# Fitting a nanobody to ferrous iron transport protein A

How does a binder cover a surface that mixes oily side chains with exposed backbone and charged groups? Burying hydrocarbon is generally favorable, but a polar group that loses its water needs a new partner. This site on ferrous iron transport protein A from Atopobiaceae poses that problem where strands meet helices.

The target sequence is: MAEAPVASSGGGPALPLSLANPGSVLTVRKVRRGAAAQHLANLGFVEGAQVRVVNQTSAGTIVSIKGSQLGLDRDTARQVMCC

The starting nanobody is: QVQLQESGGGLVMTGGSLRLSCAVSGRTSIVGSVAWFRQAPGKEREFVSGMVLSTGDTYSADSVKDRFTISRDKTKNTVYLQMNSLKPEDTAVYYCAAILPTPGIFYIDADKYLYWGQGTQVTVSS

All structures and binding effects described here come from computation, and none is an experimental observation. Residues are numbered sequentially along each chain, without an antibody numbering scheme.

At the start, the binder's CDR3 loop runs along a target strand, with backbone hydrogen bonds from G104 to target D73 and from F106 to target G71. Its CDR2 loop rests against target T57, S58 and A59. Each design is made from the best design so far and compared with it.

## CDR2 and CDR3 around target A59 and G71

What happens when F106L puts a leucine in CDR3? Predicted binding is reduced. The phenylalanine lies against target A59, G60, I62, G71, L72 and D73, whereas leucine keeps only the backbone hydrogen bond to G71. Binder Y59 picks up contacts with target I62 and G71, but these apparently cannot make up for the broad, flat ring.

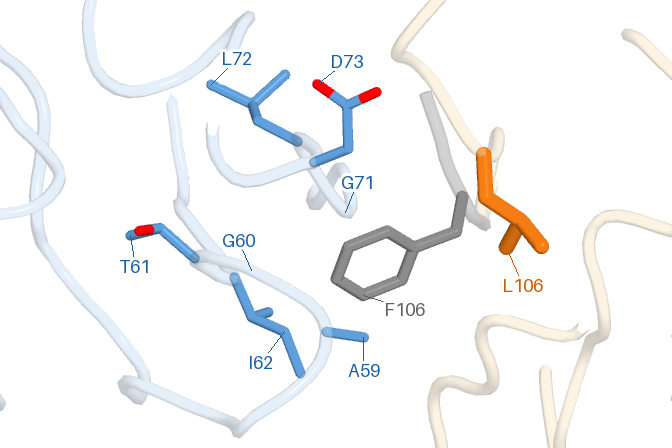
F106L beside target A59, I62 and G71, with the old side chain gray, the new one orange and target residues blue. Here and below, any dashes link polar atoms that lie close in one sampled model; the text goes by what most predictions agree on, which may be fewer bonds.

How does the design respond to Y59S in CDR2? The predicted effect is strongly negative. Tyrosine rests on target T57 and A59, while serine only grazes those residues and I62. Both side chains carry a hydroxyl, so the loss probably reflects the missing reach and surface of the ring.

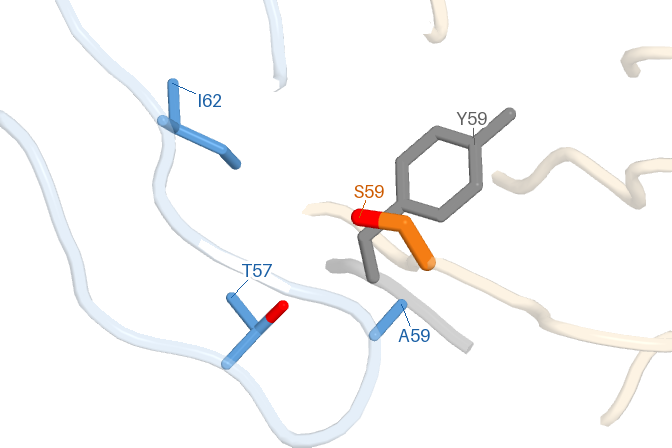
Y59S with target T57, A59 and I62.

What comes of the paired CDR3 replacements G104K/F106M? Predicted binding is greatly reduced. Beforehand, the G104 backbone hydrogen-bonds to target D73 and T76, close to the patch covered by F106. Afterward, the binder cannot be placed reliably, so there are no new contacts to read. Lysine could crowd the loop and methionine could fit less well than a ring, but the two effects cannot be separated.

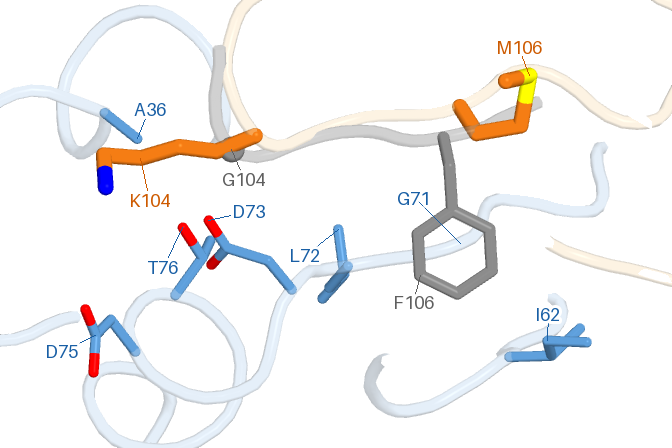
G104K/F106M with target I62, G71, D73 and T76.

And if the pair is F106Y/A110E? The predicted effect is negative. Tyrosine keeps the backbone bond to target G71, but its packing narrows to G71 and L72, and CDR2 loses contacts along target T57 to A59. Neither alanine nor glutamate at binder position 110 touches the target consistently. That casts suspicion on the tyrosine without isolating it.

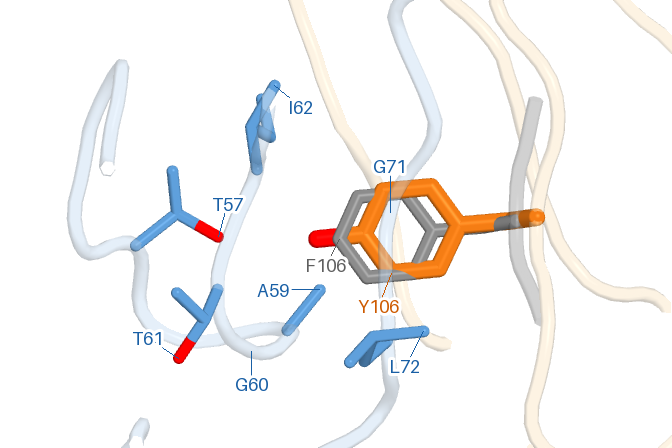
The F106Y replacement of this pair, near target A59, G71 and L72.

What does a negative charge do in CDR2, through Y59E? It reduces predicted binding. Glutamate hydrogen-bonds to target T57 and lies against T57 and I62, but gives up tyrosine's contact with A59. Binder F106 also loses touch with target A59 and G60. The new hydrogen bond seems insufficient to pay for disturbed packing and a partly dehydrated charge.

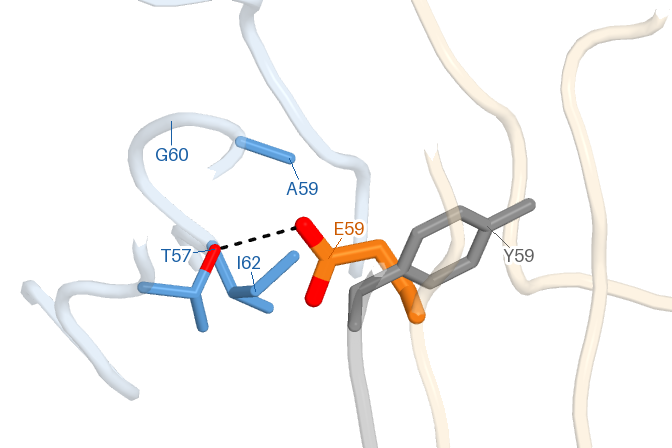
Y59E with target T57, A59, G60 and I62.

What does F106Y do by itself? Predicted binding is again reduced. The ring still meets target A59, G71, L72 and D73, and the backbone bond survives, but G60 and I62 drop out. CDR2 also loses its contact with target T57 and its hydrogen bond to S58. An added hydroxyl is enough to carry a cost, perhaps because the ring must shift to accommodate it.

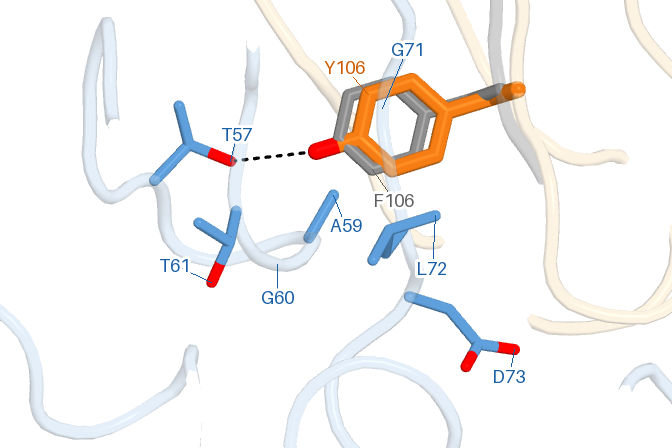
F106Y alone, with target A59, G60, G71, L72 and D73.

How does D57E, the same charge on a longer CDR2 side chain, fare? Its predicted effect is negative. Aspartate forms a salt bridge with target R74 and sits against S58 and A59. Glutamate loses the bridge and merely brushes A59. The likely lesson is that a charge pair depends on geometry as well as sign.

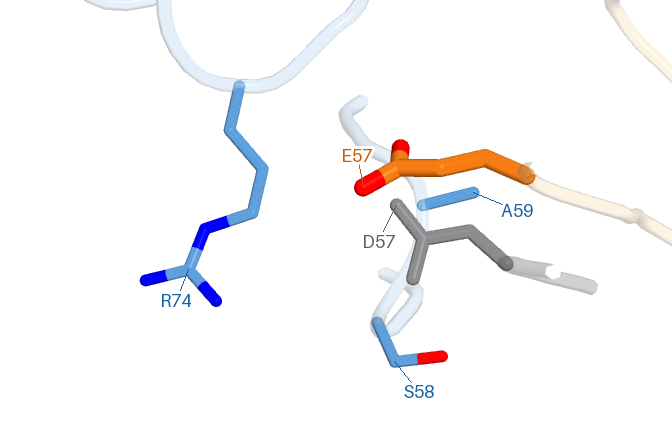
D57E with target S58, A59 and R74.

What about a different aromatic ring in CDR3, with F106H? Predicted binding falls sharply. Histidine retains the backbone bond, but of phenylalanine's packing partners it keeps only target G71. Neighboring binder residues gain contacts with target H39 and L70 without offsetting the loss. A smaller, more polar ring appears to suit this patch poorly, and the starting nanobody remains the best design so far.

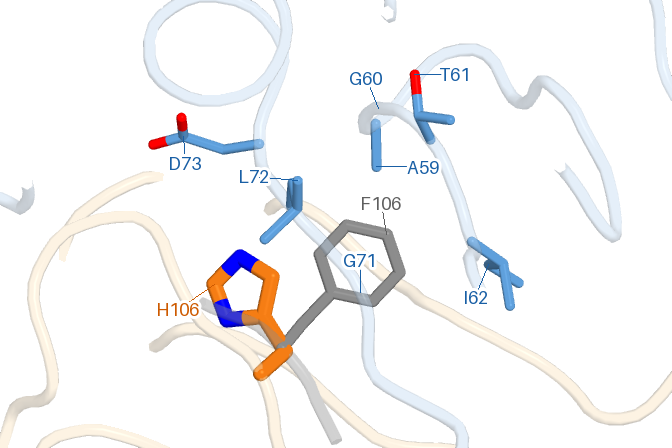
F106H with target A59, I62, G71 and L72.

## CDR3 between helix and strand

What follows from moving a methyl branch, as I105L does? Predicted binding is improved, and the replacement is carried forward. Isoleucine touches L43 on the target helix and L70 on the strand, while leucine touches L70 and L72. Since the two side chains are isomers of similar hydrophobicity, the gain probably comes from shape.

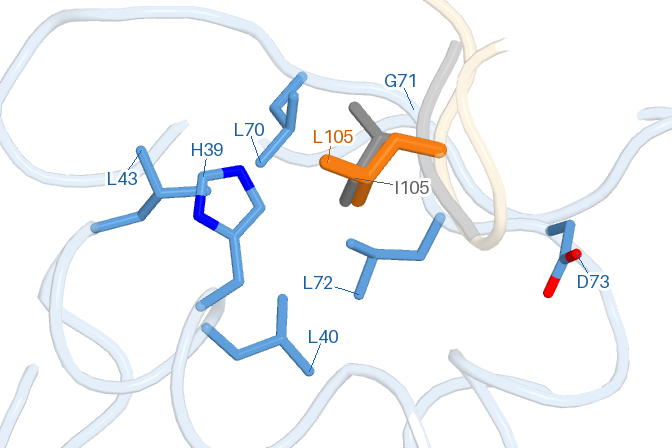
I105L among target L40, L43, L70 and L72.

With L105 in place, what does I108F do? The predicted effect is positive, making this the best design so far. Isoleucine here contacts target I62 and Q69, and phenylalanine extends that coverage to L70. The whole binder also shifts: Y59 gains target I62 and G71, L105 reaches H39, and binder T58 loses its hydrogen bonds to target S58 and A59. The benefit may come from both the larger ring and the new seating.

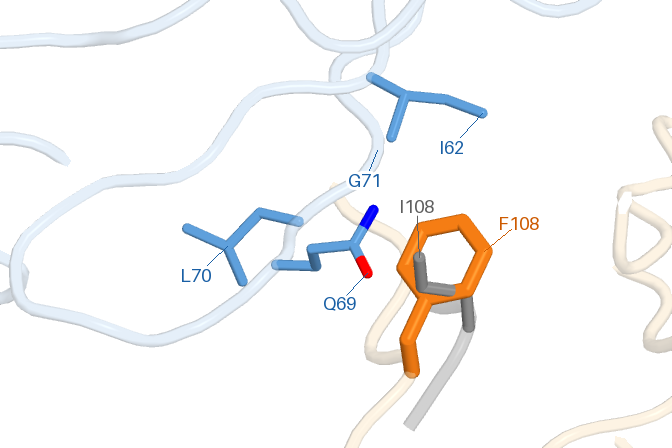
I108F with target I62, Q69, L70 and G71.

How do two valines, P103V/Y107V, change matters? They greatly reduce predicted binding. Proline only skims target A36, and V103 now meets H39. V107 keeps tyrosine's contact with target L70 but lacks its hydrogen bond to H39. Binder L105 also leaves H39, although F108 gains a backbone bond to target Q69. Losing the ring at 107, losing proline's rigidity, or both could be responsible.

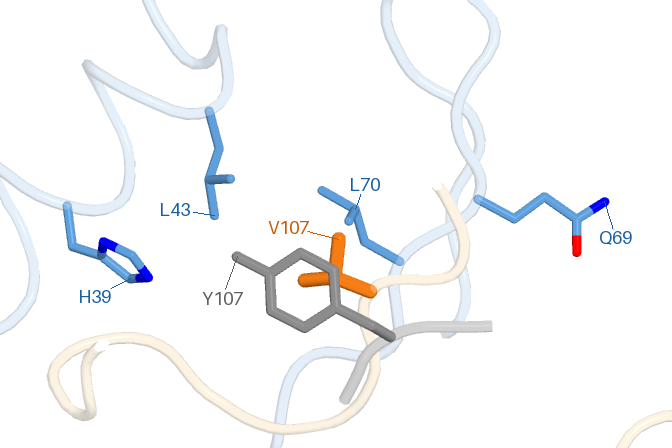
The Y107V replacement with target H39, L43, Q69 and L70.

What is the effect of removing a CDR3 charge with D111S? Predicted binding is essentially unchanged, and the replacement is not kept. Neither residue makes a lasting contact with the target. Nearby, binder D109 loses its hydrogen bond to target S68, which suggests that this bond contributes little by itself.

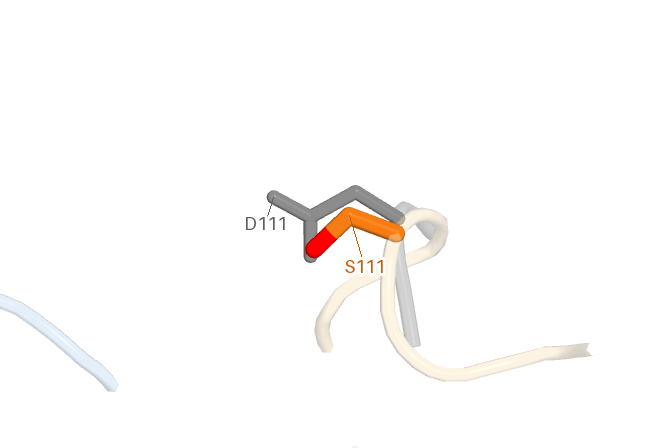
D111S, with no target residue near enough to be drawn.

And what of P103L? The predicted effect is about neutral, so proline stays. Where proline grazes target A36, leucine makes similarly glancing contact with A35, A36 and T76, and binder F106 gains packing against G71. Proline is evidently not indispensable here. That points toward Y107V in the earlier pair, though valine at 103 need not behave like leucine.

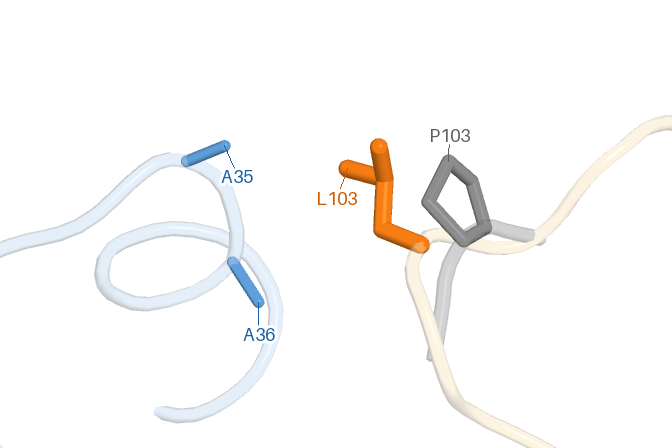
P103L with target A35 and A36.

## The strand surface around target I62 and S68

What happens when Y59I/F108L exchanges two rings for branched side chains? Predicted binding is much reduced. I59 keeps target I62 but loses A59 and G71, while L108 keeps Q69 and L70 but loses I62. New hydrogen bonds to target N55 and the Q69 backbone do not rescue the design. Thinner coverage of the strands is a plausible cause, with each replacement's share unknown.

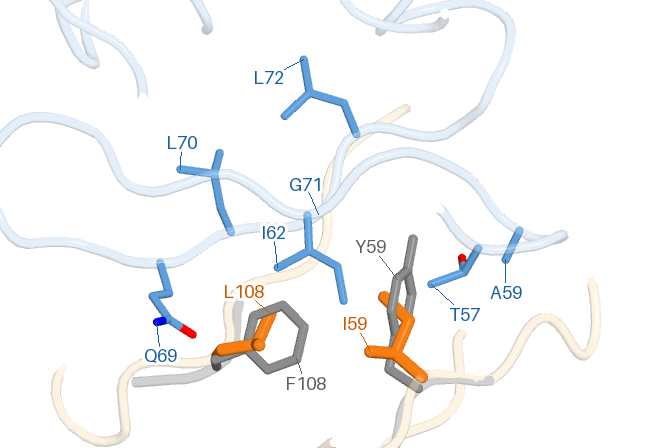
Y59I/F108L with target A59, I62, Q69, L70 and G71.

Where does the polar pair Y59Q/D109T lead? To a strongly negative predicted effect. In place of tyrosine's packing against target A59, I62 and G71, glutamine makes only faint contact with T57, A59 and I62. Threonine loses aspartate's hydrogen bond to target S68. Because that bond also vanishes in the neutral D111S design, Y59Q is the likelier cause, although it is not tested alone.

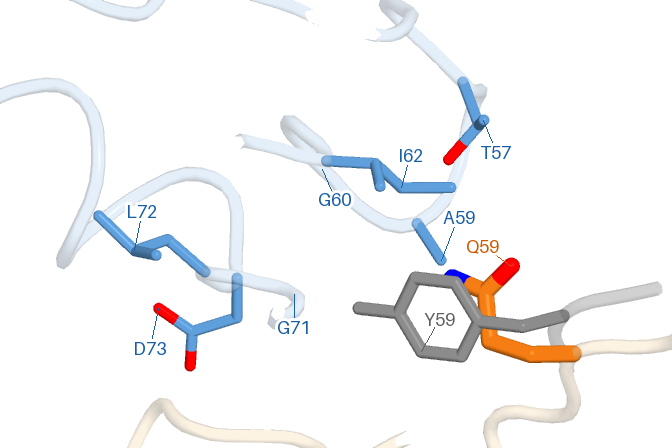
The Y59Q replacement with target T57, A59, I62 and G71.

## The helix face at target H39 and L43

What results when T102V/Y107F takes two hydroxyls out of CDR3? Predicted binding is improved, and both replacements are kept. Threonine has no regular partner on the target, whereas V102 rests against H39. F107 gives up the hydrogen bond to H39, keeps L70 and gains L43. Binder L105 moves from target H39 to L40, and F108 adds a backbone bond to Q69. Nonpolar packing seems to suit this helix face, but the credit belongs to the pair.

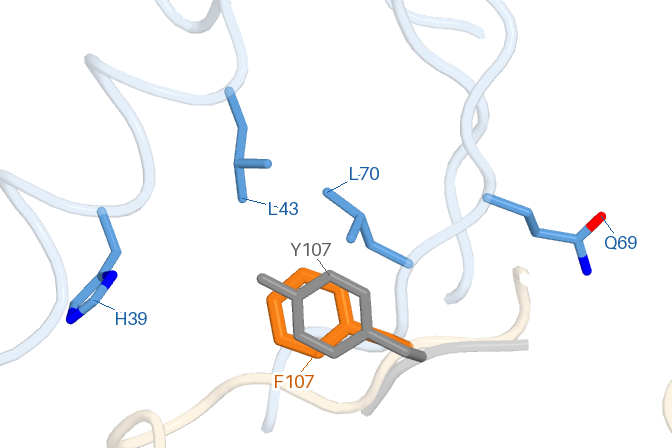
The Y107F replacement with target H39, L43, Q69 and L70.

## The interface as a whole

The best design overall carries T102V/I105L/Y107F/I108F. Its predicted binding is greatly improved over the start, and its interface is modelled with confidence.

Its sequence is: QVQLQESGGGLVMTGGSLRLSCAVSGRTSIVGSVAWFRQAPGKEREFVSGMVLSTGDTYSADSVKDRFTISRDKTKNTVYLQMNSLKPEDTAVYYCAAILPVPGLFFFDADKYLYWGQGTQVTVSS

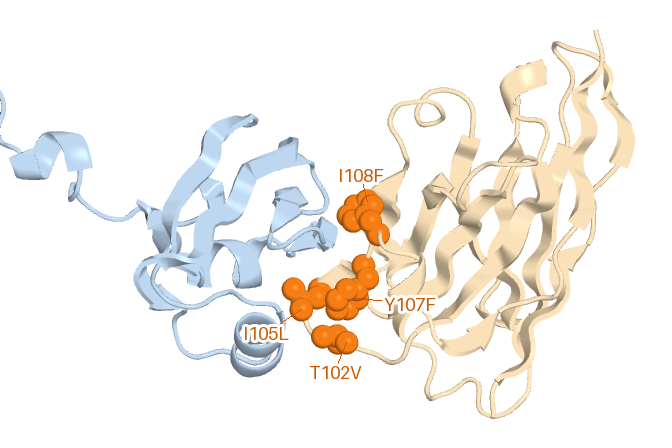
The whole final complex, with the target pale blue, the binder pale orange and side chains that differ from the start as orange spheres.

So what does this target want from a binder? The predictions favor a CDR3 that pairs backbone with backbone, joining binder G104, F106 and F108 to target D73, G71 and Q69. Around those bonds they favor nonpolar side chains: leucine at 105 against target L40 and L72, phenylalanine at 108 across I62, Q69 and L70, and, as a pair, valine at 102 and phenylalanine at 107 against H39 and L43.

They also favor keeping tyrosine at binder position 59, over target A59, I62 and G71, along with phenylalanine at 106 and aspartate at 57. The evidence for those last two comes from the starting interface, since neither the broad packing of F106 nor the salt bridge of D57 appears among the final contacts.

Binder positions 103 and 111 each tolerate the single replacement tried. What the predictions disfavor is a smaller or more polar side chain at 59 or 106, a longer acid at 57, and paired replacements that strip the ring from 107 or 108, even when new hydrogen bonds appear in return.